A leucine flanked by a histidine, a tyrosine and an arginine marks the binding site on tetratricopeptide repeat protein 9C from the barnacle Amphibalanus amphitrite. The binder is a two-helix miniprotein of 63 residues. All structures here are computed, and every verdict on binding is a prediction drawn from a modelled interface, not a measurement.

Target sequence: MAEASGTITANAKYETAFKYKQDGNEAFKAKNFKLAIRNYHKALLYIRGIDQHAVKLPAMLGNARQQRDREQRQSELTEELTGSVDALKVDTYNNLTAALLQCEDRFDLQKILEYCDEVAELSPNNQKCLFRRGQAYARAGDYEEAERCLLKARELLKEKDPAIEKLLVTCRQNLKVQHEKQRSMCRNMFGS

Starting binder: MSEEEEFRRLFLEIVRDLLFRIEVFKRALSRSTDPEERRELAREIRALRRALRKVQDDYRAWL

That leucine is the target's Leu45. The binder's first helix runs past it toward a target loop containing Val55, Leu57 and Pro58, while the second lies against the target's His41 and Arg48. Each variant is built on, and compared with, the best design so far, called the incumbent. All edits are to the binder.

## Variant 1: positions 14 and 21

Q: What happens on changing isoleucine 14 to threonine and arginine 21 to glutamine, both in the first helix?

A: The variant is expected to be a stronger binder and becomes the incumbent. Ile14 lay against the target's Leu45, Arg48, Gly49 and Gln52, whereas the smaller Thr14 only grazes the last two. Gln21 keeps arginine's contact with the target's Val55 and Leu57, reaches Arg70, and trades a hydrogen bond to the Val55 backbone for one to Gln52. Less crowding or less positive charge near target arginines may help, but neither edit can be credited alone.

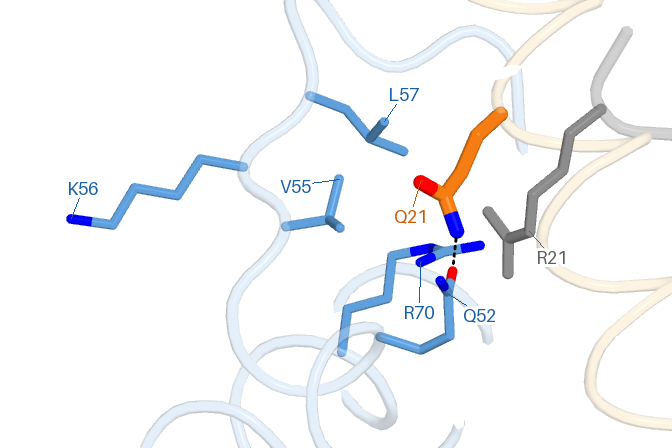
Arginine 21 to glutamine, with the old side chain gray, the new one orange, and the target's Gln52, Val55, Lys56, Leu57 and Arg70 blue. Each close-up shows one of several predicted models, with close polar atoms joined by dashes; the text goes by what most predictions agree on, which may be fewer bonds.

## Variant 2: positions 3 and 58

Q: How does the design fare with glutamate 3 to leucine and aspartate 58 to glutamate?

A: A much weaker binder is expected. Glu3 only brushed the target's Lys19 and Tyr20, but Asp58, in the second helix, formed a hydrogen bond with His41 and a salt bridge with Arg48. The variant cannot be placed on the target with confidence, so no new contacts explain the drop.

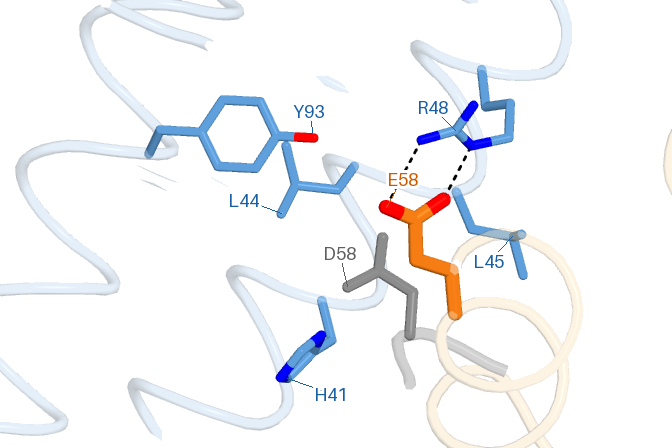
Aspartate 58 to glutamate, with the target's His41, Leu44, Leu45, Arg48 and Tyr93.

## Variant 3: positions 7 and 53

Q: What follows from phenylalanine 7 to glutamine with arginine 53 to methionine?

A: This variant is expected to bind much more weakly. Phe7 rested on the target's Lys42, Leu45 and Tyr46, and the polar Gln7 no longer reaches Leu45. Met53 gives up a salt bridge to the target's Glu114 and finds no lasting partner. Either loss could matter.

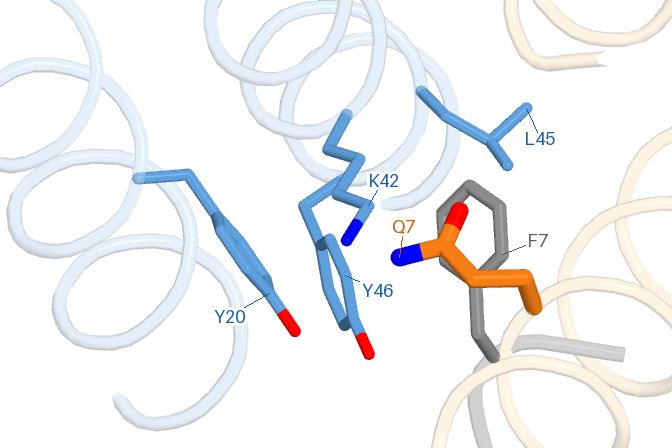
Phenylalanine 7 to glutamine, with the target's Tyr20, Lys42, Leu45 and Tyr46.

## Variant 4: positions 7 and 58

Q: What about phenylalanine 7 to leucine with aspartate 58 to tryptophan?

A: The expectation is a much weaker binder. Of phenylalanine's target partners, Leu7 keeps only Lys42. Trp58 lies against the target's His41, Leu44 and Leu45 and hydrogen-bonds to Tyr115, but forfeits aspartate's bonds to His41 and Arg48. The large ring may fit poorly, though this pair cannot settle that.

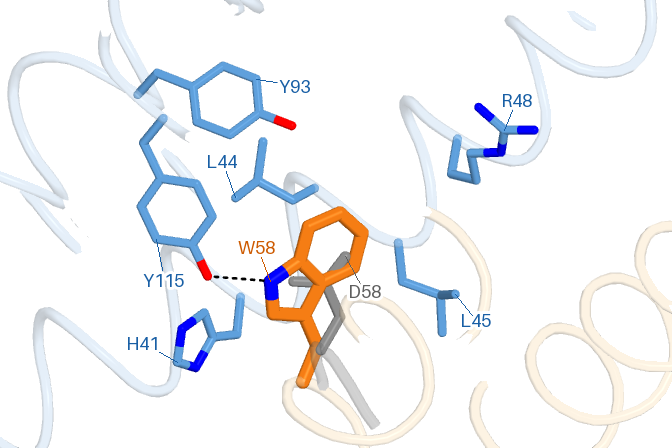
Aspartate 58 to tryptophan, with the target's His41, Leu44, Leu45, Arg48, Tyr93 and Tyr115.

## Variant 5: positions 7 and 17

Q: What is the effect of phenylalanine 7 to tryptophan and aspartate 17 to tyrosine?

A: Binding is expected to be far weaker. Both edits add bulk to the first helix, one where Phe7 met the target's Lys42, Leu45 and Tyr46, the other where Asp17 paired with its Arg73. No reliable binding arrangement emerges, so crowding is only a guess.

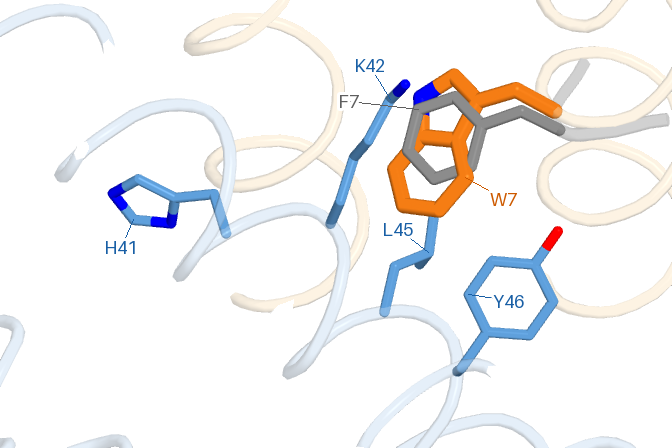
Phenylalanine 7 to tryptophan, with the variant laid onto the earlier design's pose beside the target's His41, Lys42, Leu45 and Tyr46.

## Variant 6: positions 7 and 54

Q: How do phenylalanine 7 to tyrosine and lysine 54 to glutamine turn out?

A: Together they are expected to make a much weaker binder. Tyr7 touches the target's His41 in place of Tyr46, and the binder shifts on the target. Gln54 replaces a like-charge encounter with the target's Arg48 by a hydrogen bond, but loses the salt bridge to Glu118. The binder's Asp17 also parts from Arg73, so the cost may be spread across the interface.

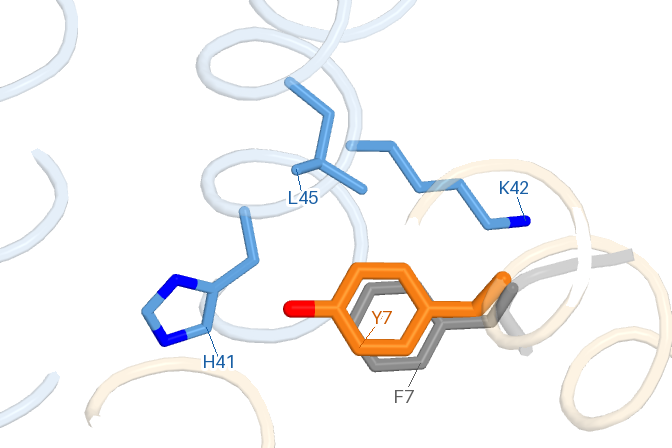
Phenylalanine 7 to tyrosine, with the old binder laid onto the new pose beside the target's His41, Lys42 and Leu45.

## Variant 7: position 50

Q: What does arginine 50 to lysine do?

A: The variant is expected to bind about as well as the incumbent, which stays. This second-helix position keeps its positive charge, and neither side chain makes lasting contact with the target.

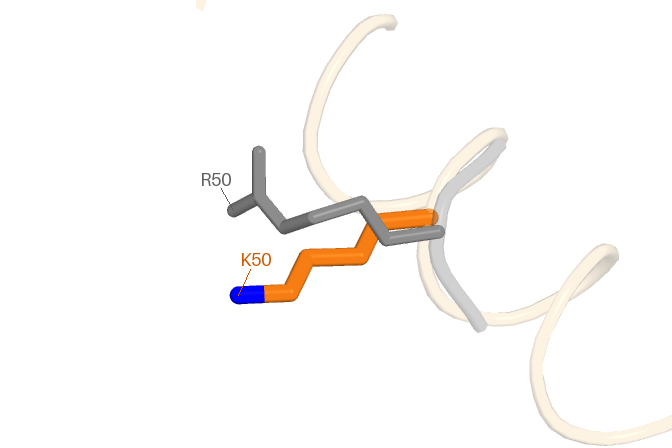
Arginine 50 to lysine, with no target residue close enough to be drawn.

## Variant 8: position 7

Q: What does phenylalanine 7 to leucine do alone?

A: It is expected to give a stronger binder, and this variant becomes the incumbent. Leu7 keeps the target's Lys42 and Tyr46 but lets go of Leu45. Meanwhile the binder's Tyr59 meets Leu45, Asp58 reaches Leu44, and Glu3 hydrogen-bonds to Tyr20. A smaller nonpolar side chain may let both helices settle better. The result also points to Trp58, at least in this pairing, as the problem in variant 4.

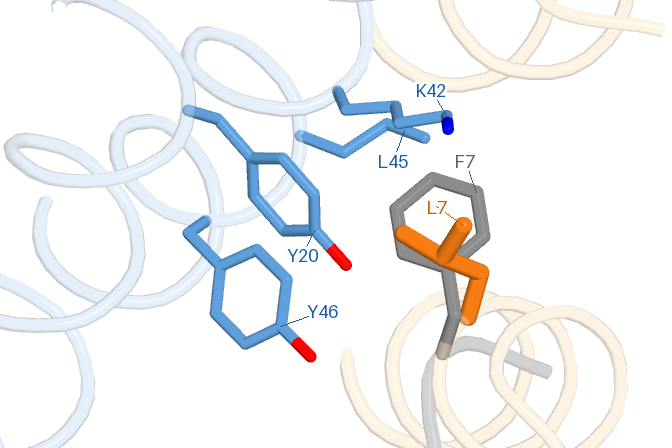
Phenylalanine 7 to leucine, with the target's Tyr20, Lys42, Leu45 and Tyr46.

## Variant 9: position 17

Q: Where does aspartate 17 to serine lead?

A: Expected binding is essentially unchanged, so the incumbent stays. Ser17 loses the salt bridge to the target's Arg73 but adds a hydrogen bond to Gln52, which aspartate already touched. The binder's Arg53 also pairs with the target's Glu114. These gains may offset the loss.

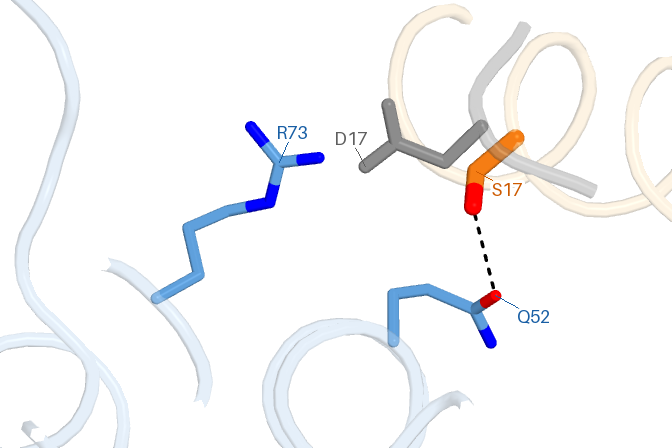
Aspartate 17 to serine, with the target's Gln52 and Arg73.

## Variant 10: positions 10 and 61

Q: What comes of leucine 10 to valine with alanine 61 to glutamate?

A: A binder of similar strength is expected, and the edits are not kept. The shorter Val10 holds the target's Tyr46 but loses Leu45. Glu61 stays against His41 and adds a salt bridge to the target's Arg106, while the binder's Val24 and Phe25 lose contacts with the loop. Gains and losses may cancel.

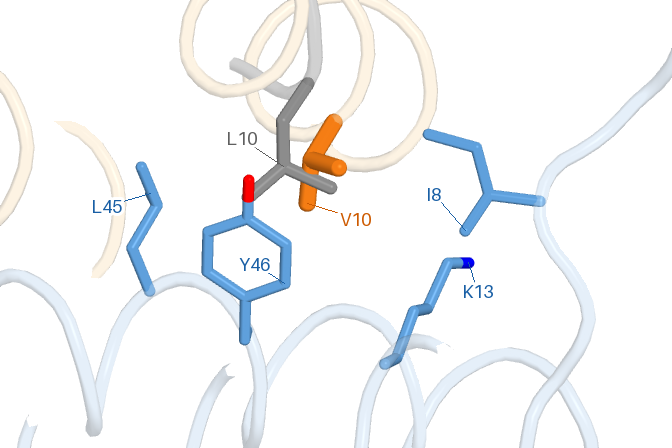
Leucine 10 to valine, with the target's Ile8, Lys13, Leu45 and Tyr46.

## Variant 11: positions 6 and 21

Q: How does the binder respond to glutamate 6 to tyrosine and glutamine 21 to threonine?

A: It is expected to be a weaker binder. Position 6 only skims the target's Tyr46 either way. Thr21 hydrogen-bonds to the target's Arg70 but leaves Val55 and Leu57, and the binder's Phe25 also loses Leu57. Threonine may be too short to cover the loop, although the edits are not separated.

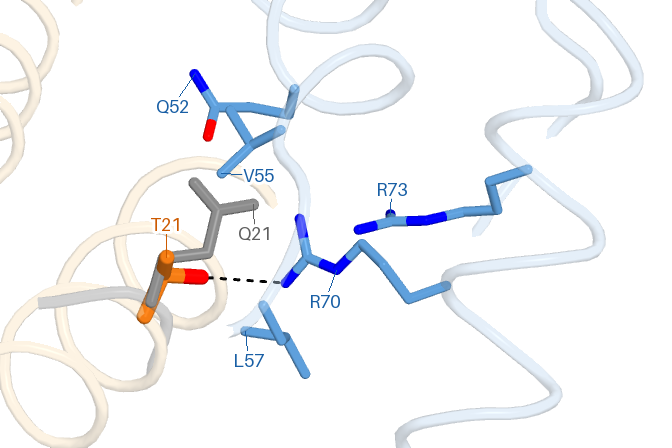
Glutamine 21 to threonine, with the target's Gln52, Val55, Leu57, Arg70 and Arg73.

## Variant 12: positions 58 and 62

Q: What happens with aspartate 58 to phenylalanine and tryptophan 62 to serine?

A: The variant is expected to be neither stronger nor weaker, and the incumbent remains. Phe58 gives up aspartate's polar bonds but nestles among the target's His41, Leu44, Leu45, Arg48, Tyr93 and Tyr115. Ser62 touches His41 and Lys42, losing tryptophan's contact with Leu45 and a backbone hydrogen bond to Arg38. Broad packing may make up for these losses, perhaps helped by the room serine leaves.

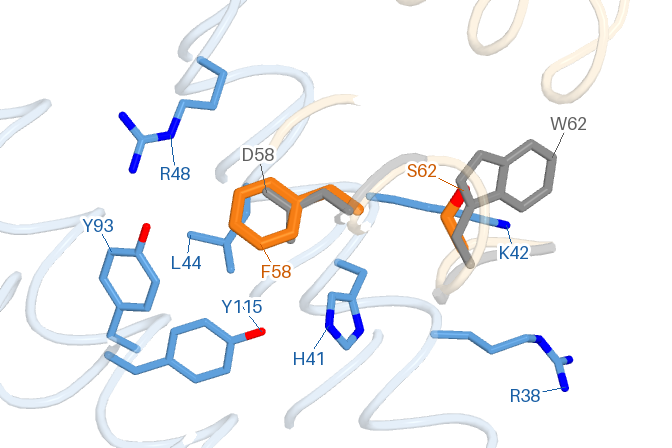
Aspartate 58 to phenylalanine and tryptophan 62 to serine, with the target's Arg38, His41, Lys42, Leu44, Arg48, Tyr93 and Tyr115.

## Variant 13: position 25

Q: What is the result of phenylalanine 25 to valine?

A: Little change in binding is expected, and the edit is not carried forward. Phe25 lay on the target's Leu57 and Pro58, while Val25 has no consistent partner. The ring seems dispensable, perhaps because neighbouring binder residues also cover this loop.

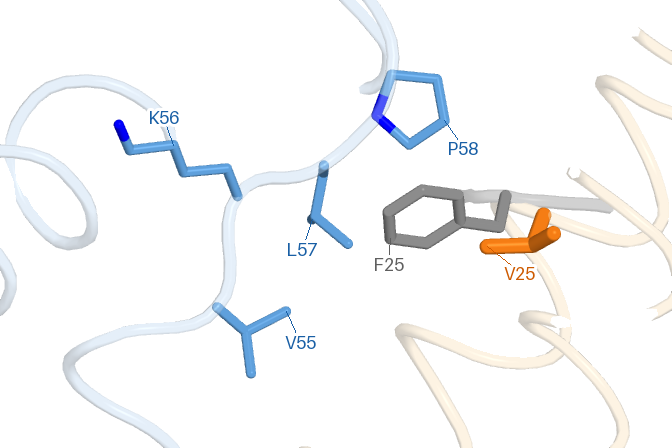
Phenylalanine 25 to valine, with the target's Val55, Lys56, Leu57 and Pro58.

## Variant 14: position 58

Q: What does aspartate 58 to glutamate do alone?

A: A weaker binder is expected. Glu58 retains the hydrogen bond to the target's His41 and the contact with Leu44 and Leu45, but loses the Arg48 salt bridge. The binder's Lys54 now sits near that same positive arginine. The longer side chain apparently misplaces the charge without adding the broad packing of phenylalanine. This may explain part of the drop in variant 2.

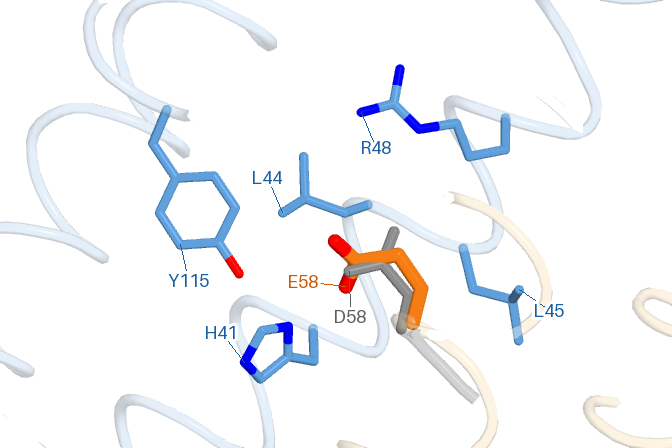
Aspartate 58 to glutamate, with the target's His41, Leu44, Leu45, Arg48 and Tyr115.

## Variant 15: positions 28 and 61

Q: What follows from alanine 28 to isoleucine with alanine 61 to histidine?

A: The pair is expected to give a much weaker binder. Ile28 adds the target's Leu61 to its contact with Pro58, and His61 still meets the target's His41. However, the binder's Val24 leaves Pro58, and its Tyr59 and Trp62 leave Leu45. Bulk at opposite ends of the interface may prop it open, though position 61 does accommodate glutamate in variant 10.

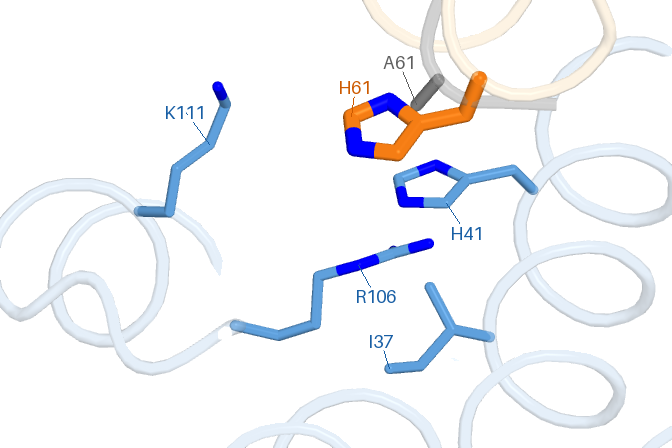
Alanine 61 to histidine, with the target's Ile37, His41, Arg106 and Lys111.

## Variant 16: position 14

Q: How does threonine 14 to tyrosine fare?

A: Much weaker binding is expected. Thr14 touched only the target's Gln52, while Tyr14 also reaches Lys13, Leu45 and Gly49. The binder's Leu10, Tyr59 and Trp62 all lose Leu45. The ring probably takes up room that the helices need to sit close.

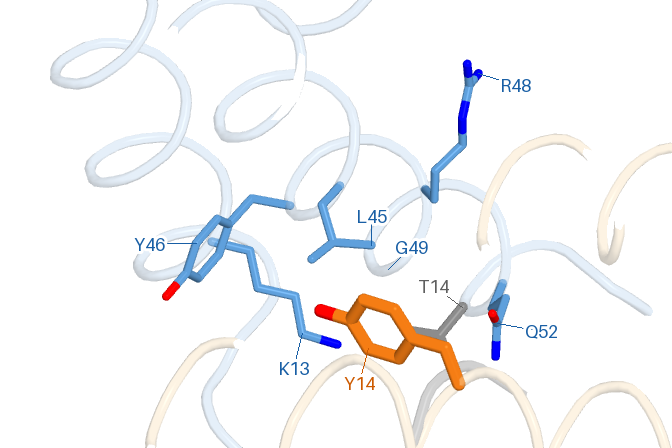
Threonine 14 to tyrosine, with the target's Lys13, Leu45, Tyr46, Arg48, Gly49 and Gln52.

## Variant 17: position 14

Q: How does threonine 14 to glutamine fare?

A: This variant is expected to be a much weaker binder. Gln14 hydrogen-bonds to the backbone of the target's Leu45 and touches Arg48 and Gly49 as well as Gln52. Yet the binder's Trp62 loses Leu45, and Asp17 loses its Arg73 salt bridge. As with tyrosine, a longer side chain seems to gain local contacts at the expense of the overall fit.

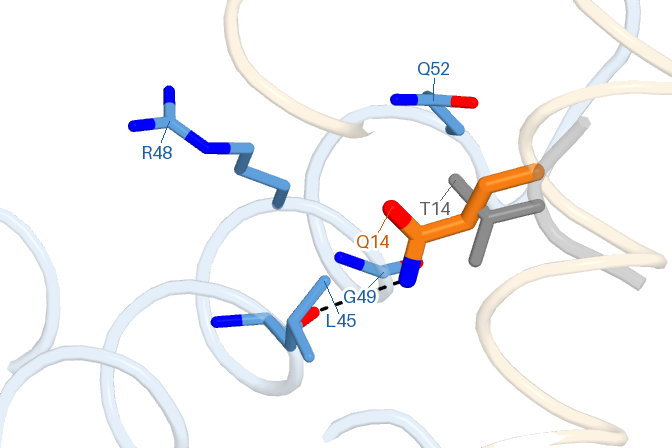
Threonine 14 to glutamine, with the target's Leu45, Arg48, Gly49 and Gln52.

## What the target wants

The best design is variant 8, which carries phenylalanine 7 to leucine, isoleucine 14 to threonine and arginine 21 to glutamine. Its interface is modelled with confidence, and it is expected to be a much stronger binder than the starting design.

Final binder: MSEEEELRRLFLETVRDLLFQIEVFKRALSRSTDPEERRELAREIRALRRALRKVQDDYRAWL

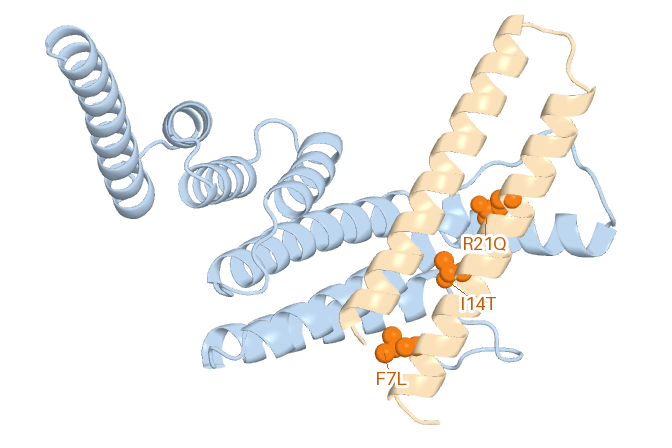
The whole final complex, with the target pale blue, the binder pale orange, and the side chains that differ from the start as orange spheres.

The predictions favor nonpolar cover for the target's Leu45 and Tyr46, shared among the binder's Leu7, Leu10, Tyr59 and Trp62. Leucine suits position 7 better than phenylalanine. Glutamine, tyrosine and tryptophan there all appear in much weaker predicted binders, though always with a second edit. Position 14, facing the target's Gly49 and Gln52, favors a compact residue such as threonine, and tyrosine and glutamine are best avoided.

At position 58, the predictions favor aspartate, which engages the target's His41 and Arg48. Phenylalanine is a comparable alternative when paired with Ser62, while glutamate and probably tryptophan are disfavored. The binder's Glu3, Lys54 and Asp57 add salt bridges to the target's Lys42, Glu118 and Lys111, though their separate contributions are untested.

Along the target's loop, the predictions favor Gln21 reaching Val55 and Leu57, with Val24 and Ala28 against Pro58. Binder positions 17, 25 and 50 tolerate the single edits tried, but enlarging both alanines at 28 and 61 is risky. Above all, they disfavor side chains that gain contacts of their own while pulling other binder residues off the target's Leu45.